Designing a minibinder against a Streptomyces ribonucleoside-diphosphate reductase

This site on Streptomyces ribonucleoside-diphosphate reductase poses a problem of mixed chemistry. Its helices and loops set methionines and aromatic rings beside threonines and charged side chains, so a binder must cover greasy surface without stranding polar groups. The starting design approaches it with two helices and 64 residues.

Target sequence, possibly one domain of the enzyme: MAERFGDGTKWTTGEERAARLVPPRPPRRMESTTRSFAVGEGQGYLTVARTPDGRPAEVTVLMAKQGSTLAGMMDAVSTTVTRGLRHGVPLEAFVTEYVGMRFEPAGPTNDPEIRQVGSVLDYVGRRLALDHLPEGVRPSRDPE

Starting binder: MDDDDDDLESIMRLARAVIRFLRRIIEYILQSPDADPEDAEEMAEFAVDVLNRLLEELRRERRR

In silico complex, binder last:
Amino acid sequence: MAERFGDGTKWTTGEERAARLVPPRPPRRMESTTRSFAVGEGQGYLTVARTPDGRPAEVTVLMAKQGSTLAGMMDAVSTTVTRGLRHGVPLEAFVTEYVGMRFEPAGPTNDPEIRQVGSVLDYVGRRLALDHLPEGVRPSRDPE
Amino acid sequence: MDDDDDDLESIMRLARAVIRFLRRIIEYILQSPDADPEDAEEMAEFAVDVLNRLLEELRRERRR
Repeated sequence: MAERFGDGTKWTTGEERAARLVPPRPPRRMESTTRSFAVGEGQGYLTVARTPDGRPAEVTVLMAKQGSTLAGMMDAVSTTVTRGLRHGVPLEAFVTEYVGMRFEPAGPTNDPEIRQVGSVLDYVGRRLALDHLPEGVRPSRDPE
Repeated sequence: MDDDDDDLESIMRLARAVIRFLRRIIEYILQSPDADPEDAEEMAEFAVDVLNRLLEELRRERRR
């Protein structure tokens, strides 16, 4: 259909509409991958749950130091990203928003593919891009 | 953390980022040709929830 991307983009399809109309489903049917990360002095976990066809459907950023303001803010981010994905917002929108963000903690990471970042969200955006986006839509690995 | 002033500035940057992104997501969803009034109500409730979480975190930082 001509309402796809670029010249008639339709972000809501029959599958995506059905997913919105379906009552809460057990997340246990989706495969998920969890990666630990360290960014500067901060540590956490990035979990991505995928639909059976491999598309990210849920993204959770959990900071290791619970009870902190950063942990609470990352919970808000996780909820926002997951809600957007559930409604058909493409993952690229999140990546574009977060890559290049600067806030503490920042600095070296334990990820050899993403060695230096400006923030936890800069790291998360880059990791999501490398794992789930075609190379042509990825931000630069080393923006300066 | 050993840099409380940097923590506050970072929290403010993160809060602004969450708010900016929340706006973009809501605009994206409500601009869909399939959006209806129930989607707008759902998005408003979602926005209130996120903003309340941010407010709680900002109040916590101010008390430090």

All structures and binding effects here come from computation, not measurement. Each variant is built on the running best and compared with it. Changes are always in the binder, and the residues they touch belong to the target.

1. In the starting design, R13 rests on target F103, R24 forms a salt bridge with E97, and V50 grazes A76 and T80. Would R13K + R24M + V50Q tighten or loosen the grip on the target? Result: Tighten it, by prediction, and this becomes the running best. K13 hydrogen-bonds to the backbone of target R102, M24 trades the salt bridge for packing on A93 and F94, and Q50 hydrogen-bonds to T79, T80 and the A76 backbone. Each seems suited to its surroundings, though their contributions cannot be separated.

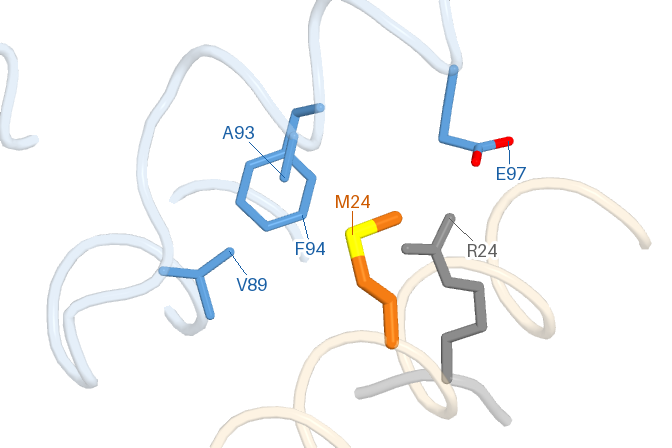
R24M near target A93, F94 and E97, with the old side chain gray, the new one orange and target residues blue. Here and below, any dashes link polar atoms that lie close in one sampled model; the text goes by what most predictions agree on, which may be fewer bonds.

2. Binder L14 nestles against target M73, M74, F103 and L121, while A15 just reaches M73. If I introduce L14R + A15E, does binding go down? Result: Yes, predicted binding drops sharply. No reliable pose emerges. Pushing charges into this greasy patch is probably costly, although neither change is tested alone.

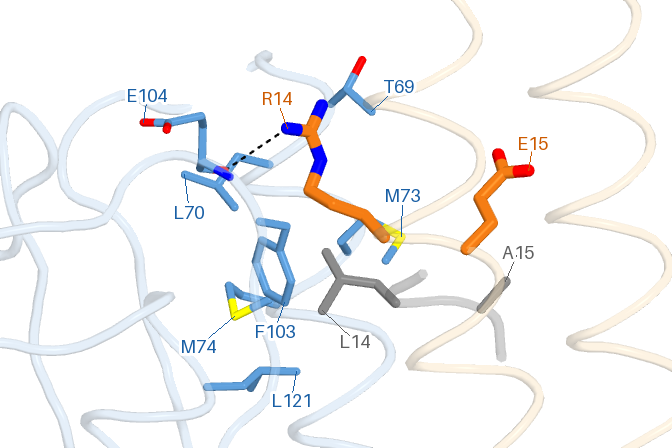
L14R + A15E near target M73, M74, F103 and L121.

3. Binder F21 contacts target V77, V81, F94, E97 and Y98. P37 has no lasting contact, and E57 lies against G72 and M73. Can you tell me whether F21I + P37N + E57K improves or worsens binding? Result: It worsens predicted binding greatly. The complex cannot be modelled with confidence, leaving it unclear whether the branched isoleucine, the lost proline or the reversed charge is responsible.

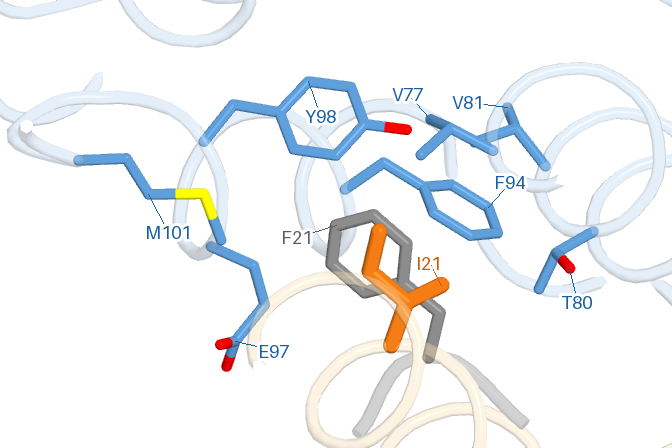
F21I near target V77, V81, F94 and Y98.

4. Binder L54 sits on target M73. Would L54F tighten or loosen the grip? Result: Loosen it considerably, in the model. F54 finds no stable contact, binder S10 and I11 lose their packing on target F103 and M73, and Q50 loses its backbone hydrogen bond. The ring may be too bulky for a space that leucine fits.

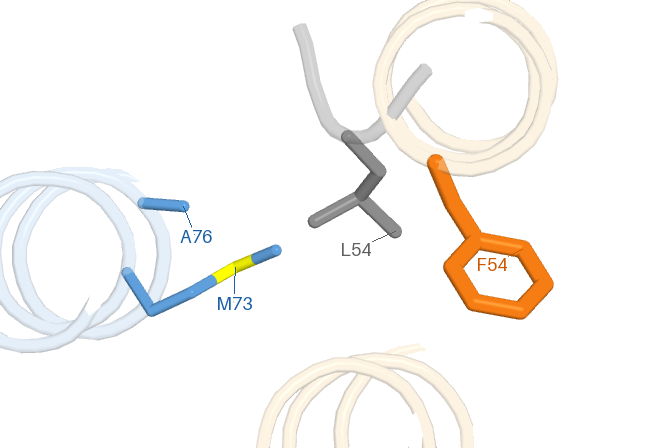
L54F beside target M73 and A76.

5. Binder Y28 lies along target G88, V89 and P90, hydrogen-bonding to the G88 backbone. M43 touches R83, and F46 covers T79, T80 and R83. With Y28F + M43V + F46W, does binding go down? Result: Yes, the prediction is a steep drop. F28 loses the hydrogen bond and the P90 contact, V43 meets H87 instead of R83, and W46 keeps the same partners. Binder I11, V18 and Q50 also lose contacts, suggesting a wider shift that cannot be assigned to one change.

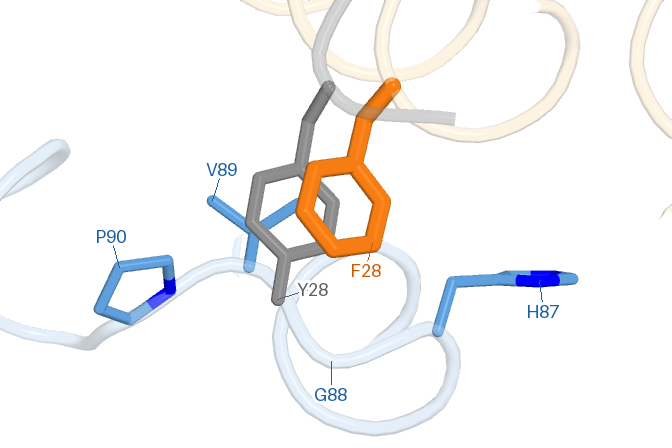
Y28F beside target G88, V89 and P90.

6. Binder Y28 lines the target's G88 to P90 loop, and E57 meets G72 and M73. Does Y28K + E57H improve or worsen binding? Result: Worsens it, by a wide computed margin. K28 touches only V89, H57 moves to T69, and binder Q50 loses hydrogen bonds to A76 and T79. Lysine may cover the loop less well than a ring, but histidine could share the blame.

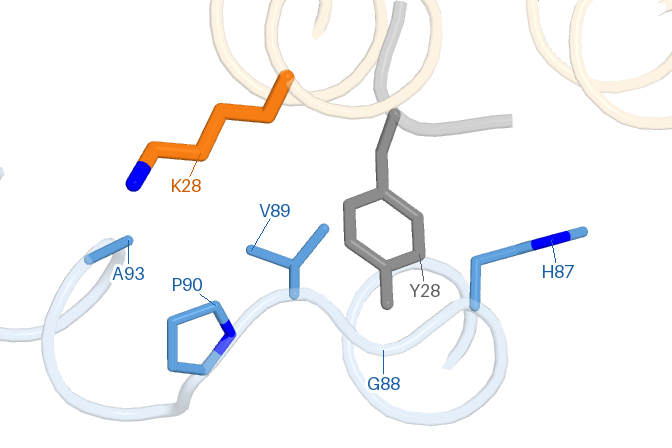
Y28K beside target G88, V89 and P90.

7. A35 and D36, in the binder's connecting loop, make no consistent contact with the target. Would A35Y + D36T tighten or loosen the grip? Result: The grip is predicted to loosen. The new residues also stay clear of the target, yet binder Q50 loses hydrogen bonds to A76 and T80. Direct contacts do not explain this; the loop may influence how the helices sit.

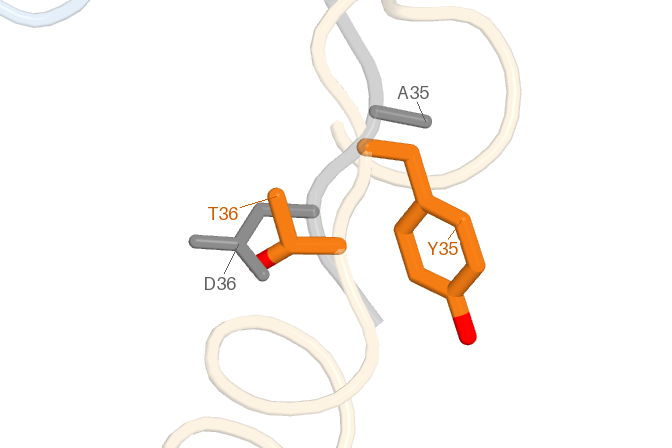
A35Y + D36T, with the old binder laid onto the new pose and no target residue close enough to draw.

8. Binder M43 leans on target R83. If I introduce M43Q, does binding go down? Result: Yes, computed binding falls a long way. Q43 hydrogen-bonds to R83 and H87, but binder Q50 loses its bonds to A76, T79 and T80. The new polar contacts apparently come at the expense of a better arrangement nearby.

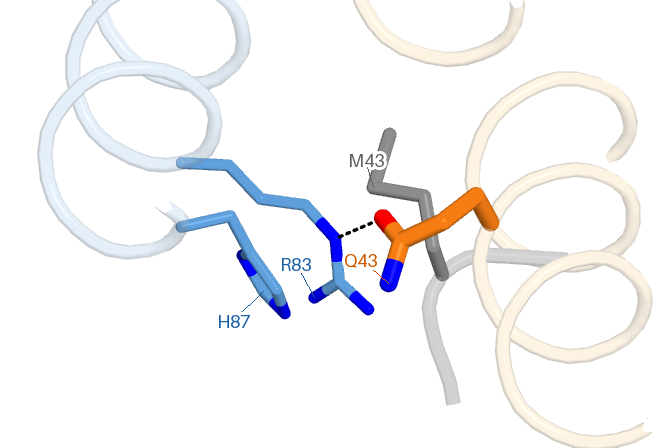
M43Q beside target R83 and H87.

9. Binder F21 sits among target V77, V81, F94, E97 and Y98. Can you tell me whether F21N improves or worsens binding? Result: Neither; it looks neutral in the prediction, and the change is not kept. N21 hydrogen-bonds to T80 and Y98 and packs against T80 and F94, while binder Q50 loses bonds to A76 and T79. The pocket's hydroxyl groups may let a small amide make up for the missing ring.

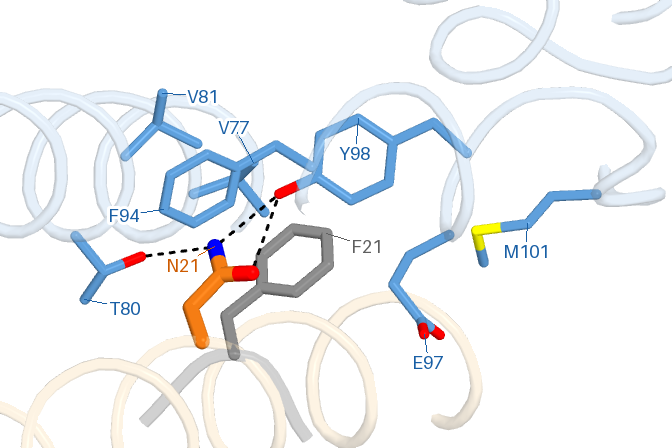
F21N near target T80, F94 and Y98.

10. Binder A15 brushes target M73, I25 fits among T80, G84, H87, V89 and F94, and F46 spans T79, T80 and R83. Would A15L + I25M + F46Q tighten or loosen the grip? Result: Loosen it severely, the model suggests. No trustworthy pose is found. Crowding at 15, a different shape at 25 and the lost ring at 46 are all plausible causes.

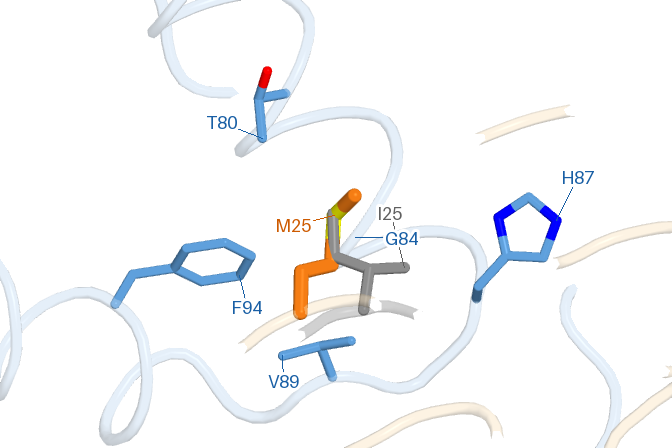
I25M near target T80, G84, H87, V89 and F94.

11. Binder M43 contacts target R83, and L54 contacts M73. With M43R + L54Y, does binding go down? Result: Yes, a large drop is predicted. The binder has no dependable placement. Arginine would bring like charge toward target R83, and tyrosine may repeat the size problem suspected for L54F.

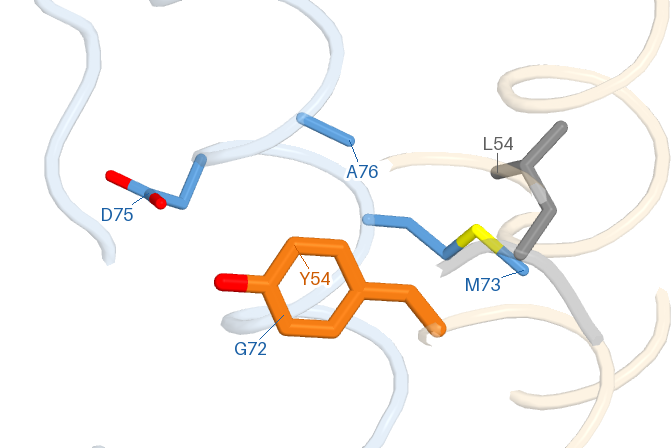
L54Y near target M73 and A76, with the variant laid onto the earlier design's pose.

12. Binder F46 lies over target T79, T80 and R83, while E61 hydrogen-bonds to T69. Does F46Y + E61I improve or worsen binding? Result: Worsens it markedly, as modelled. Y46 keeps the packing and adds hydrogen bonds to T79 and T80, but binder Q50 loses its bond to T79, and I61 scarcely reaches T69. The new hydroxyl may compete with Q50, or the loss of glutamate may matter more.

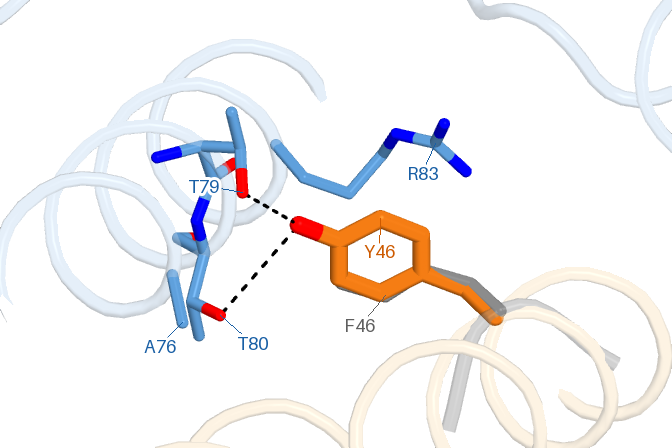
F46Y beside target T79, T80 and R83.

13. Binder I11 touches target T69, L70 and M73. Would I11Q tighten or loosen the grip? Result: Loosen it, according to the prediction. Q11 retains only T69. A long polar side chain is probably a poor neighbor for leucine and methionine.

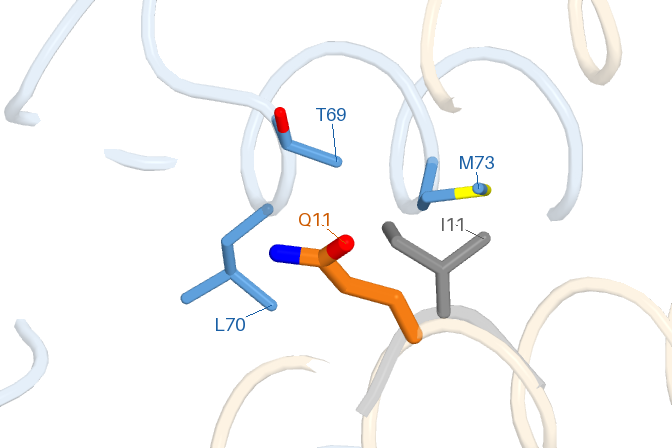
I11Q near target T69, L70 and M73.

14. Binder E57 rests against target G72 and M73. If I introduce E57L, does binding go down? Result: No, predicted binding goes up, and this becomes the running best. L57 keeps both contacts and adds T69, while binder A15 now packs on M73. Leucine likely suits this uncharged surface better than a carboxylate, which is costly to shield from water.

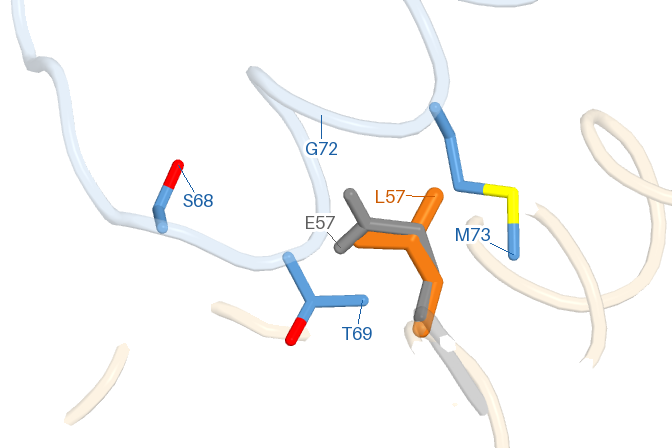
E57L beside target T69, G72 and M73.

15. Binder I11 now contacts target T69 and M73, and F21 still meets V77, V81, F94, E97 and Y98. Can you tell me whether I11A + F21N improves or worsens binding? Result: Improves it, by computation, and both changes join the running best. A11 only skims its neighbors, while N21 packs on F94 and Y98 and hydrogen-bonds to Y98. Binder D6, K13 and A17 gain packing on target E104, F103 and M101, so smaller side chains may let the first helix settle closer. F21N alone looks neutral on the earlier background, but A11 is never isolated.

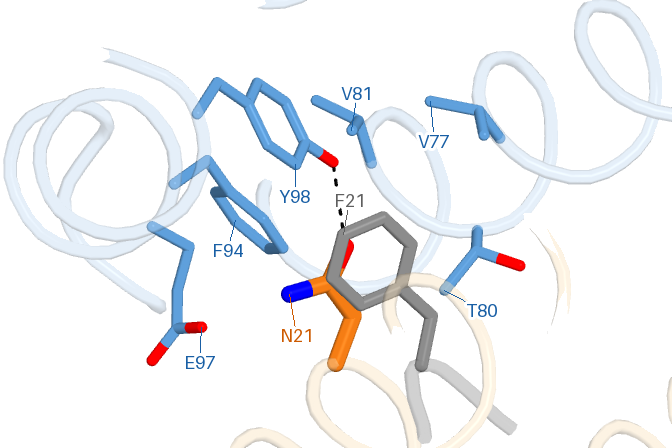
F21N near target F94 and Y98.

16. Binder I25 is surrounded by target T80, G84, H87, V89 and F94. E38 has no regular partner, and Q50 hydrogen-bonds to A76, T79 and T80. Would I25H + E38Y + Q50Y tighten or loosen the grip? Result: Loosen it drastically, by prediction. No convincing complex forms. Histidine puts polarity into a largely nonpolar niche and tyrosine replaces a well-connected amide, so either could be harmful.

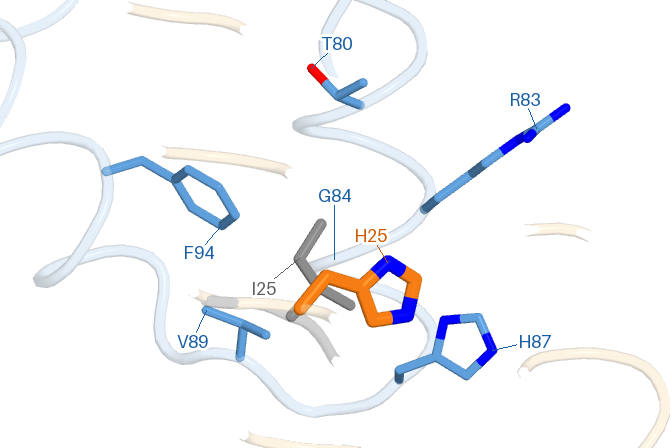
I25H near target T80, G84, H87, V89 and F94.

17. Binder Y28 touches target G88 and V89 and hydrogen-bonds to the G88 backbone. If I introduce Y28F, does binding go down? Result: No, predicted binding holds about steady, and the running best stays. F28 lacks the hydrogen bond but keeps the packing and adds target W11. Binder D39 gains a salt bridge with target R17, and M43 packs on R83. The hydroxyl seems dispensable here, which hints that the other changes drive the loss in variant 5.

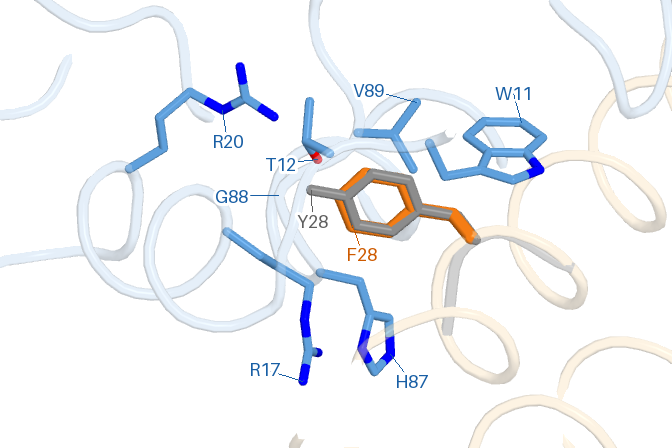
Y28F near target W11, G88 and V89, with the old binder laid onto the new pose.

The best design overall is variant 15, carrying I11A + R13K + F21N + R24M + V50Q + E57L. Its interface is modelled with confidence, and it is predicted to bind far better than the start.

Final binder: MDDDDDDLESAMKLARAVIRNLRMIIEYILQSPDADPEDAEEMAEFAVDQLNRLLELLRRERRR

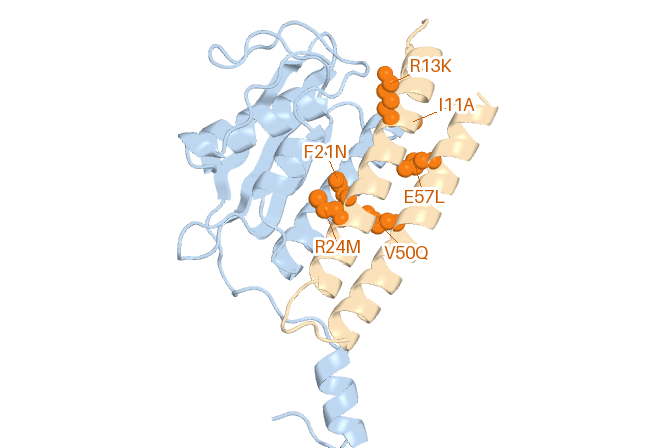
The final complex, with the target pale blue, the binder pale orange and the side chains that differ from the start as orange spheres.

What does this target want from a binder? The predictions favor nonpolar cover around target M73, supplied by binder L14, L54, L57 and L58. A second patch, from target T80 to F94, takes binder M24, I25, F46 and a ring at 28, either tyrosine or phenylalanine. Small residues at 11 and 21 do well together, with N21 reaching the hydroxyl of target Y98.

Polar groups are favored where they have partners: binder Q50 with target A76, T79 and T80, K13 with the R102 backbone, and E61 with T69. The salt bridges from binder R20, E42 and R53 to target E97, R83 and D75 persist in the final model, though none is tested.

The predictions argue against an aromatic ring at binder position 54, glutamine at 11 or 43, and treating the connecting loop as free to change. Charges at 14 and 15 and replacements at 25 or 46 also fare poorly, though only in combinations. An added hydrogen bond is no guarantee of a predicted gain, especially when existing ones are lost.